A tyrosine on a helix otherwise crowded with arginines was the landmark of this site on the bacterial mercuric resistance operon regulatory protein. The binder set against it was a helical minibinder of 73 residues. All structures were computed, as was every judgment of whether a mutation strengthened, weakened or preserved binding; nothing was measured.

Target sequence: MEQMPIGRLAKMAGVNVETVRYYERRGLMPPPRRRASGYRHYSRRDLERMLFIRRAKELGFTLKEIGELLGLRVEPGTTCRDVREVVGRKLEDIEEKVRDLHRLKAALKQLADRCTGDGPTSECPILDALESPTDRNPADAGA

Starting binder sequence: GMEELTRYLAKKFYEKYDVPKIESDEEFLDHGEEVLDDYEAKFGVILVKILTEEEYVRLYRRMKEIVLELAGL

A model of the two together, with the target as the first chain:
């Protein structure tokens, strides 16, 4: 198994070199091995771990959640059920966000349907709704 | 905040290392790690628990910019 320097690891994983070091200090990557020259060296297993972290981030996992998954992988007494619970919580979060996006889409569609397109932007119901953090009282604000 | 921290670290880097003799980006990054270790030991902090990944990357790159400016490079 060929050892690789940090720059090659980062390139193959599609991340910045600084990101590899961030994960090491954060405890997501193990402390690196060093050659007699003092330079960090990494194995294929290190690359696989970096790719796992990147893919999990792409799926929306936080670094804390990724740490939980990495800690569960081979610890005695843990099972795939434990991993499924972490994933299950993430799925619930995603479903809530999908519902929120559907509500947002519906609200924006209603606002867009009310816009004639002919008035000045100072009277635009879409901009009024986006600029007010409270309920819709543009007549009170505009009066 | 970050700029003040970054300039402090860059100054410590510049004081500790002969910057024109640094031969590679990897050597620069290794020296940068030692500067951060010294800072964390001196002030009793763990920077990666305070900084996001993006902030950490930006700190390193900004520190390198400042170090090179100090060295006239």
């Amino acid at each position: 198994m060929e050892q690789m320097p940090i720059g090659r690891l980062a390139k193959m994983a599609g991340v910045n070199v600084e990101t590899v070091r961030y994960y090491e200090r954060r405890g997501l990557m193990p402390p690196p091995r060093r050659r007699a020259s003092g330079y960090r060296h990494y194995s294929r297993r290190d690359l696989e771990r970096m790719l796992f972290i990147r893919r999990a981030k792409e799926l929306g996992f936080t670094l804390k959640e990724i740490g939980e998954l990495l800690g569960l992988r081979v610890e005695p007494g843990t099972t795939c059920r434990d991993v499924r619970e972490v994933v299950g919580r993430k799925l619930e979060d995603i479903e809530e966000k999908v519902r929120d996006l559907h509500r947002l889409k519906a609200a924006l569609k209603q606002l867009a349907d009310r816009c004639t397109g002919d008035g000045p932007t100072s009277e635009c119901p879409i901009l009024d709704a986006l600029e007010s953090p409270t309920d819709r009282n543009p007549a009170d604000a505009g009066a | 905040g970050m700029e003040e921290l970054t300039r402090y670290l860059a100054k410590k880097f510049y004081e500790k290392y002969d910057v024109p003799k640094i031969e590679s980006d990897e050597e620069f990054l290794d020296h940068g790690e030692e500067v951060l270790d010294d800072y964390e030991a001196k002030f009793g902090v763990i920077l990666v628990k305070i900084l996001t990944e993006e902030e950490y990357v930006r700190l390193y790159r900004r520190m390198k910019e400042i170090v090179l400016e100090l060295a006239g490079l």

In the starting model, that tyrosine, the target's Y22, lay against the binder's third helix and the loop leading into it. The binder's second helix presented a row of acidic side chains to the target's R21, R25 and R40. Each design below carried one mutation in the parent sequence, meaning the best sequence up to that point.

The first design carried V48E, in the loop between the second and third helices, where the valine had rested against the target's Y22, R25 and R26. When introduced into this binder, V48E was predicted to impair binding. The complex could not be modelled with confidence, so there were no new contacts to inspect. Despite the nearby arginines, the position probably needed a nonpolar group against the tyrosine ring. The valine stayed.

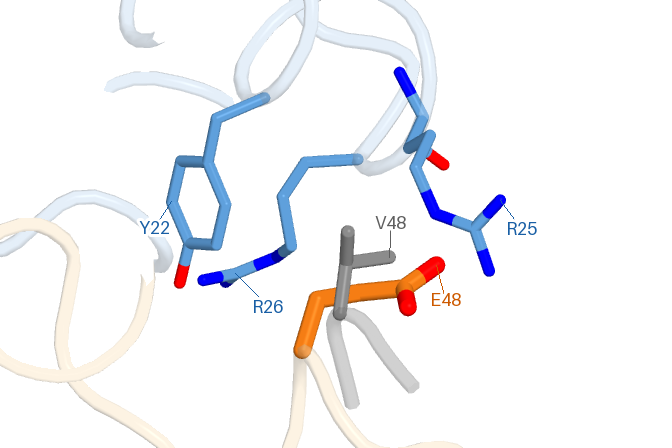
V48E beside the target's Y22, R25 and R26, with the old side chain in gray, the new one in orange and target residues in blue. Here and below, any dashes link polar atoms that lie close in one sampled model; the text goes by what most predictions agree on, which may be fewer bonds.

R61N replaced a third-helix arginine that had hydrogen-bonded to the target's N16 and formed a salt bridge with its E18. Edited this way, the binder was expected to bind about as strongly as before. The asparagine only grazed E18, while the binder's E33 gained salt bridges to the target's R21 and R40, and its E26 left the target's I6. Gains may have offset losses, or the arginine may have contributed little. The parent sequence was unchanged.

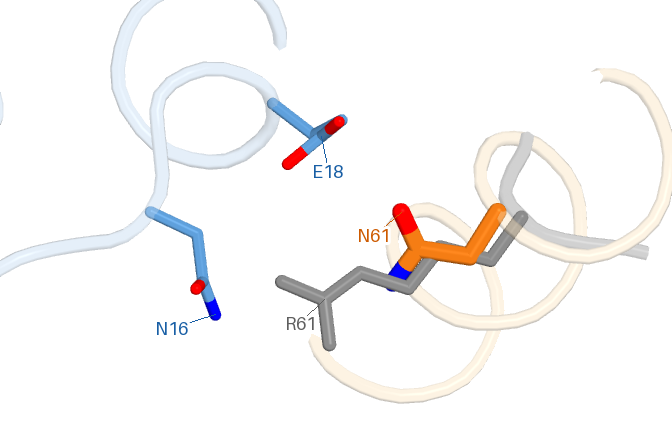
R61N with the target's N16 and E18.

On the second helix, D30N removed the charge from an aspartate that had paired with the target's R21 and R40. With D30N, the modelled binder appeared to hold the target about as tightly. The asparagine hydrogen-bonded to R40 and leaned on the target's Y39, suggesting that a neutral polar group of the same size could stand in for the acid. The mutation was not carried forward.

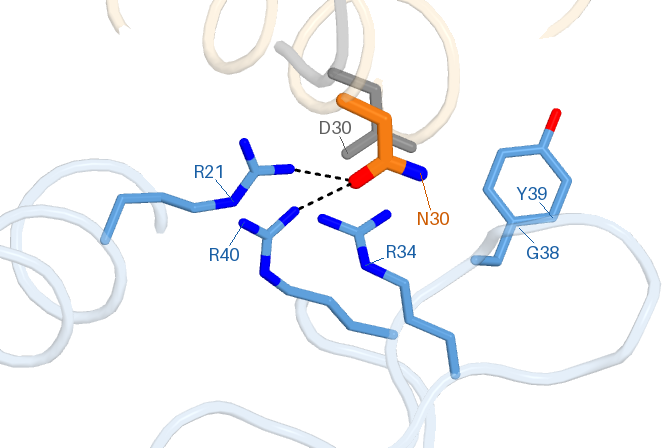
D30N among the target's R21, R34, G38, Y39 and R40.

Y60F took the hydroxyl off a third-helix tyrosine that had lain against the target's E18. By the prediction, it was likely a large improvement, and this design became the parent sequence. The phenylalanine itself hardly reached E18, but contacts shifted along the second helix. The binder's E26 traded the target's I6 for a salt bridge with R40, its E33 switched from the target's R25 to R21, and its L29 lost a backbone hydrogen bond to R21. Perhaps the smaller side chain let the binder settle differently, though the local contacts did not explain so large a gain.

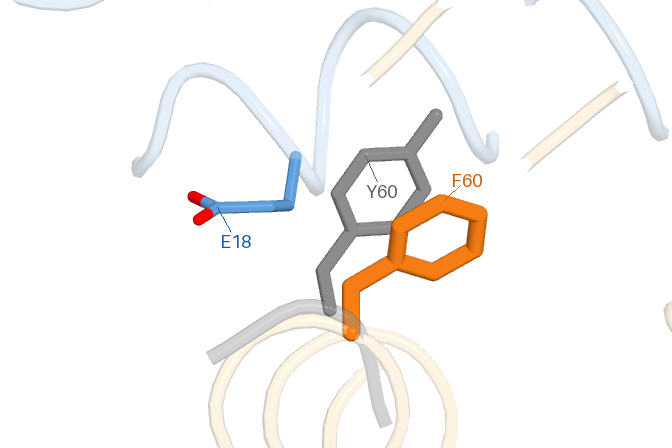
Y60F next to the target's E18.

E53W put a tryptophan in the first turn of the third helix. The glutamate there had hydrogen-bonded to the target's T19 and Y23, pressed against Y22 and formed a salt bridge with K57. In simulations of the complex, the variant was predicted to bind far less favorably than the parent sequence, and it was dropped. No reliable placement of the binder emerged. The indole was plausibly too large for the space beside the target's two tyrosines.

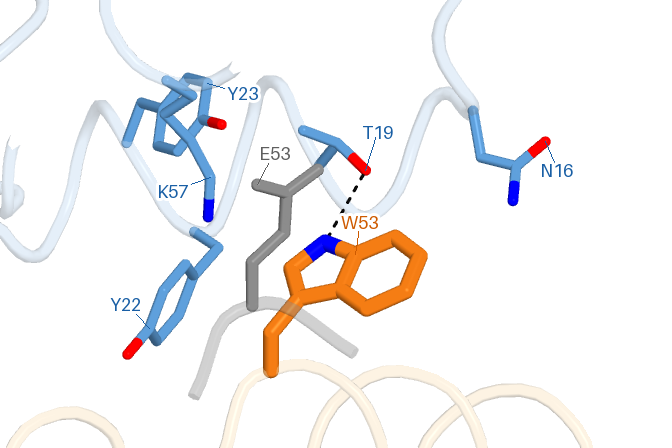
E53W with the target's N16, T19, Y22, Y23 and K57.

E53Y exchanged the same glutamate, with its contacts to the target's T19, Y22, Y23 and K57, for a ring bearing a hydroxyl. The variant's computed affinity was seemingly far lower than that of the parent sequence, which stayed as it was. Again the binding arrangement was uncertain. Crowding by a bulky aromatic group would account for both results, and the hydroxyl apparently offered no rescue.

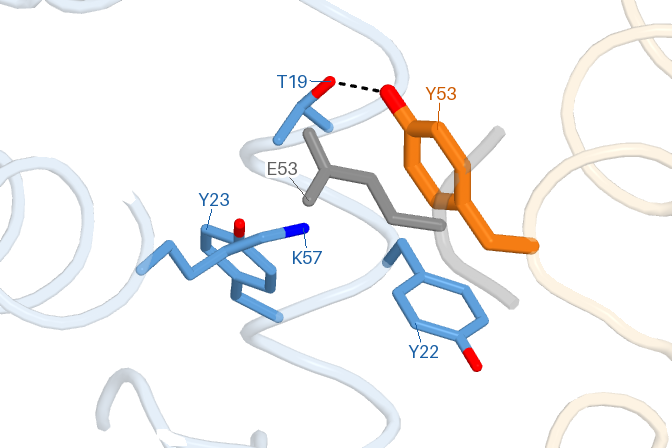
E53Y with the target's T19, Y22, Y23 and K57.

E33S shortened a glutamate in the middle of the second helix that had run alongside the target's R21 and paired with its charge. Once in the binder, E33S severely impaired predicted binding and was set aside. The serine still touched R21 and hydrogen-bonded to it, but the salt bridge was gone. Among other shifts, the binder's E26 lost its bridge to the target's R40, and its Y56 came away from the target's R25. The position seemed to need the glutamate's charge, its reach, or both.

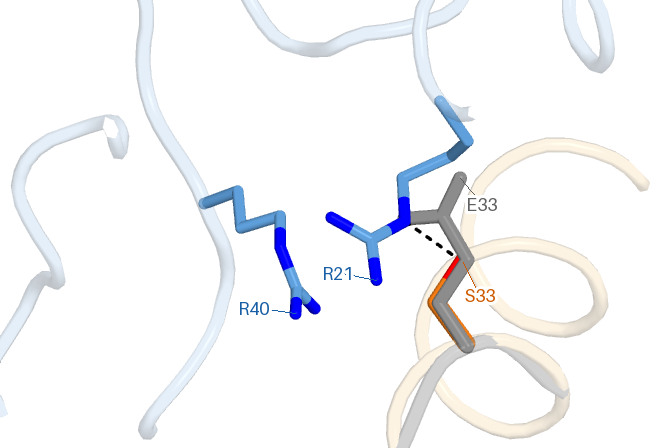
E33S near the target's R21 and R40, with the old binder laid onto the new pose.

One turn farther along, D37P replaced an aspartate that had formed a salt bridge with the target's R25. So edited, the binder was expected to bind much less strongly, and the aspartate was retained. The model gave no trustworthy complex. A proline within a helix lacks the amide hydrogen that the backbone needs, so it probably distorted this helix as well as removing a partner for R25.

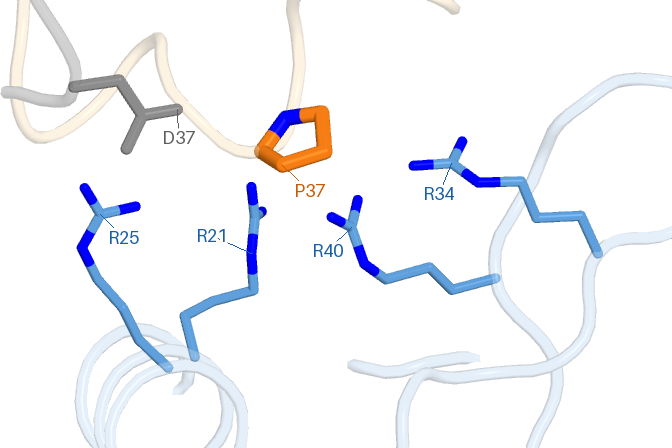
D37P laid onto the earlier design's pose, with the target's R21, R25, R34 and R40.

E53P placed a proline at the head of the third helix, in place of the glutamate that had engaged the target's T19, Y22, Y23 and K57. With E53P, the binder appeared in the model to bind more tightly, and the mutation joined Y60F in the parent sequence. The proline nestled against the target's Y22 and L63. The binder's E54 took over the salt bridge to K57, and its L36 came to rest on the target's R25. Helices tolerate proline well in their first turn, and this compact ring presumably fitted where the large aromatics had not.

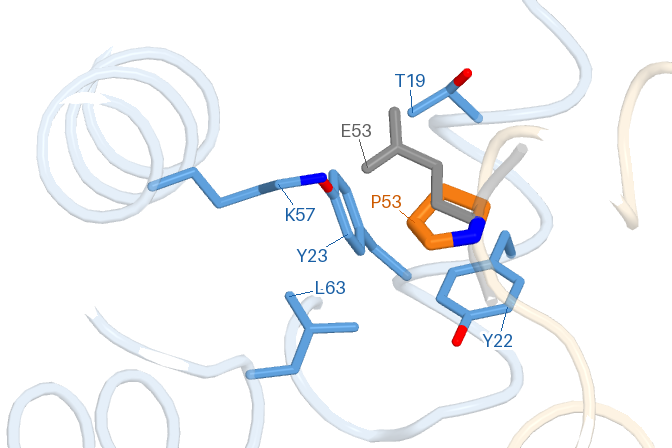
E53P with the target's T19, Y22, Y23, K57 and L63.

D37G removed the second-helix side chain that had been bridging to the target's R25. On the computed evidence it was likely a major setback, and it went no further. The glycine was left with almost no contact to R25, although the binder's L29 gained one with the target's E18. Losing the polar partner for R25 probably mattered, and glycine's flexibility may also have loosened the helix.

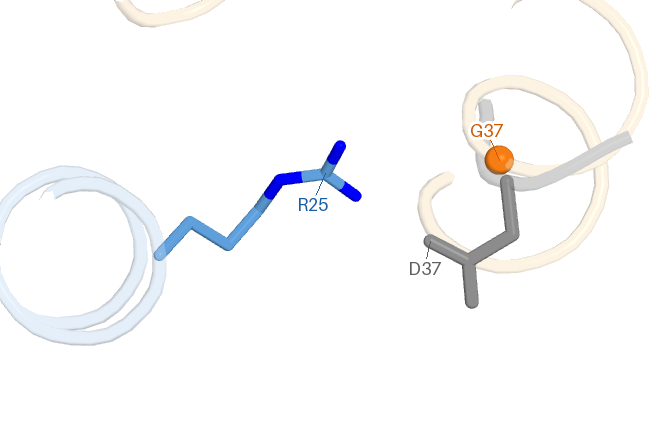
D37G opposite the target's R25.

D37Q swapped that same aspartate, the salt-bridge partner of the target's R25, for a longer, neutral amide. In the simulated complex, this design was predicted to bind less favorably than the parent sequence, and it was not kept. The glutamine merely brushed R25. The binder's L29 again met the target's E18, but its L36 slipped off R25 and its E33 lost a salt bridge to the target's R40. Since glutamine suits helices, a poor fit to the arginine was a likelier cause than a disturbed backbone.

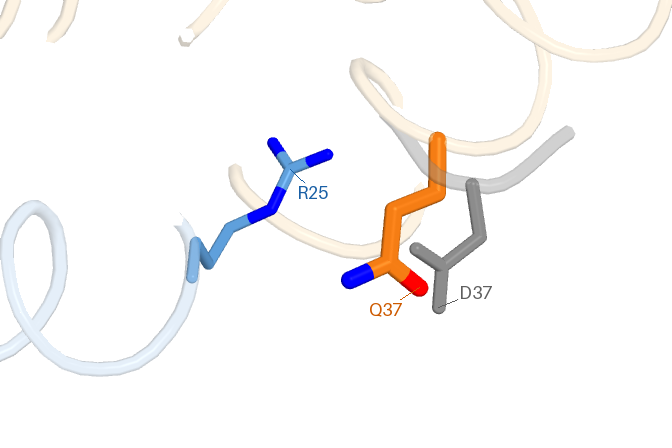
D37Q opposite the target's R25.

L36M altered the neighboring second-helix leucine, which had lain against the target's R25. The variant's predicted affinity seemed about the same as that of the parent sequence. The methionine made only a glancing contact with R25, which suggested that close packing here was a minor part of the interface. The leucine remained.

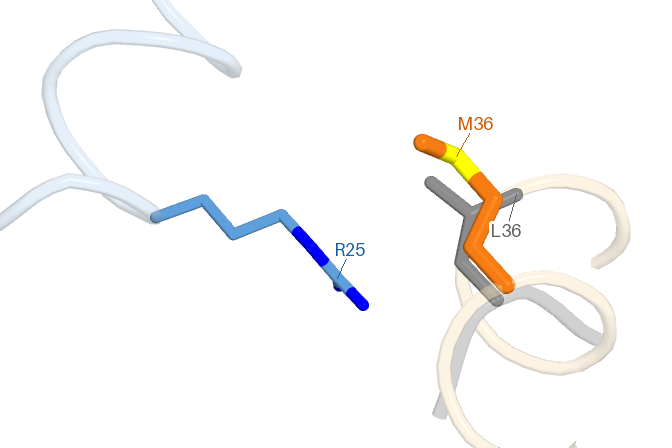
L36M beside the target's R25.

S24L changed a serine in the loop just before the second helix, where it had made no consistent contact with the target. Introduced into this binder, S24L had no appreciable effect on computed binding. The leucine reached the target's Y39 as the binder's E26 let go of it, and the binder's P53 picked up the target's Y23. One contact with Y39 may simply have replaced another, and the parent sequence kept its serine.

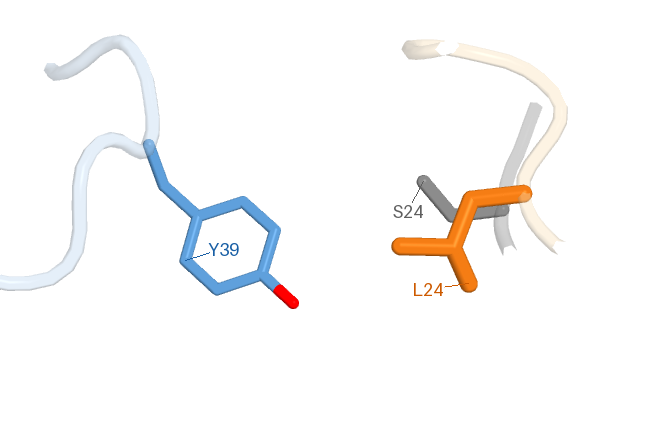
S24L beside the target's Y39.

D25Y put a tyrosine at the start of the second helix, replacing an aspartate that had no lasting contact with the target. With this mutation the binder was expected to bind more strongly, and the design became the parent sequence. The tyrosine lay against the target's E18 and hydrogen-bonded to it. The binder's E26 left the target's Y39 and paired with R21, while its D30 added a salt bridge to the target's R34. The gain plausibly came from giving E18 a new partner, perhaps helped by removing a like charge from its vicinity.

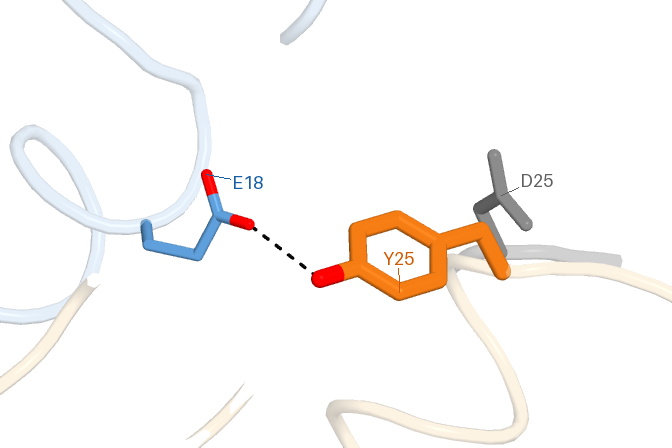
D25Y next to the target's E18.

D37N turned the second-helix aspartate that had paired with the target's R25 into an amide of nearly the same shape. With D37N, the modelled binder appeared to bind about as tightly, and the parent sequence stood. The asparagine held R25 through a hydrogen bond. Taken with the proline, glycine and glutamine designs, although those had earlier parent sequences, this implied that a short polar side chain meeting R25 mattered more than the charge itself.

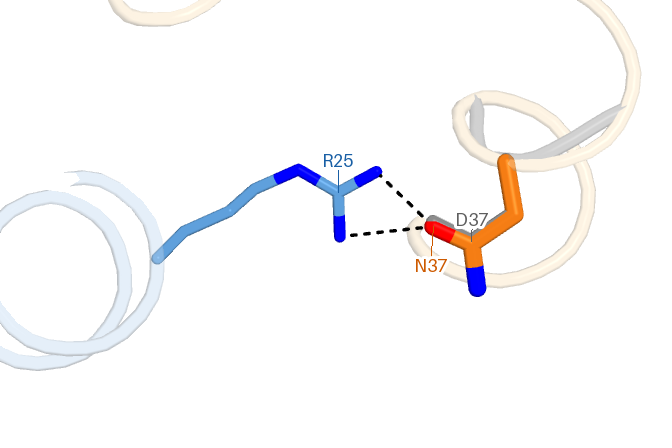
D37N opposite the target's R25.

D30W replaced a second-helix aspartate that by then formed salt bridges with the target's R21, R34 and R40. The calculation marked it as a likely setback, and it was not adopted. The tryptophan packed against the target's I6, R21 and R40, and the binder's L29 and F60 gained contacts with the target's V17 and E18, respectively. However, the aspartate's bridges vanished, and the binder's E26 lost both its salt bridge and its backbone hydrogen bond to R21. Since asparagine had been tolerated here, bulk and disruption of the polar network were more plausible causes than lost charge alone.

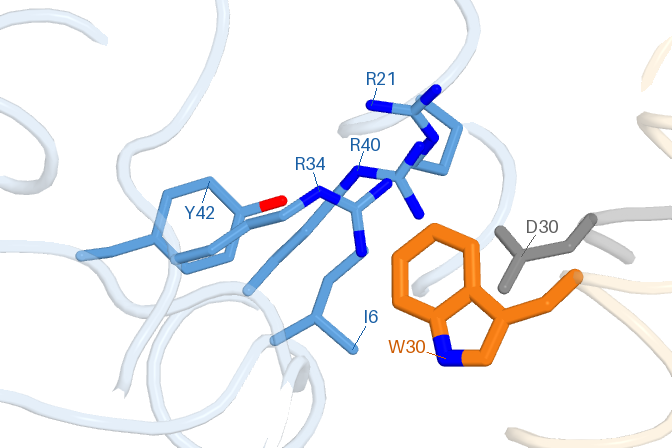
D30W among the target's I6, R21, R34, R40 and Y42.

The best design overall combined Y60F, E53P and D25Y. It was predicted to bind far better than the starting binder, and its interface was modelled with confidence.

Final binder sequence: GMEELTRYLAKKFYEKYDVPKIESYEEFLDHGEEVLDDYEAKFGVILVKILTPEEYVRLFRRMKEIVLELAGL

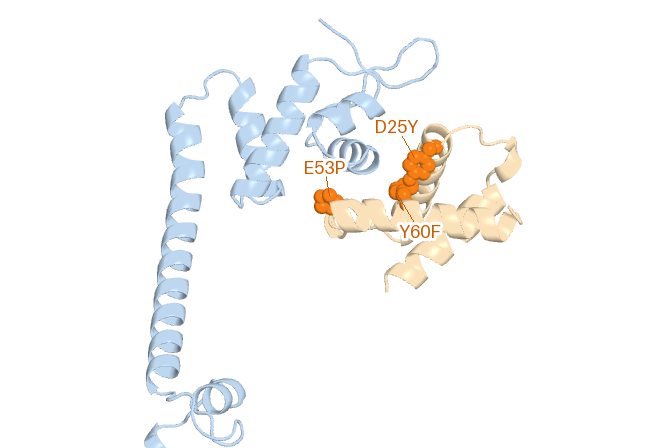
The whole final complex, with the target in pale blue, the binder in pale orange and the side chains that differ from the start as orange spheres.

For this target, the predictions favored a binder that met the arginines R21, R25, R34 and R40 with an acidic helical face, supplied here by E26, D30, E33, D37 and E40. Binder position 33 did far better with glutamate than with serine. Positions 30 and 37 called for short polar side chains, with aspartate and asparagine each serving about equally when exchanged singly. The substitutions to avoid were tryptophan at 30 and proline, glycine or the longer glutamine at 37.

Around the target's Y22, the predictions favored compact nonpolar groups on the binder: valine rather than glutamate at 48, and proline at 53, where large aromatics fared very poorly. The binder's Y56 and L51 backbone completed that patch, with E54 reaching the target's K57, though none of these was varied. Near the target's E18, the preferred binder residues were a hydrogen-bonding tyrosine at 25 and phenylalanine rather than tyrosine at 60. Binder positions 24, 36 and 61 were largely indifferent to the one mutation tried at each.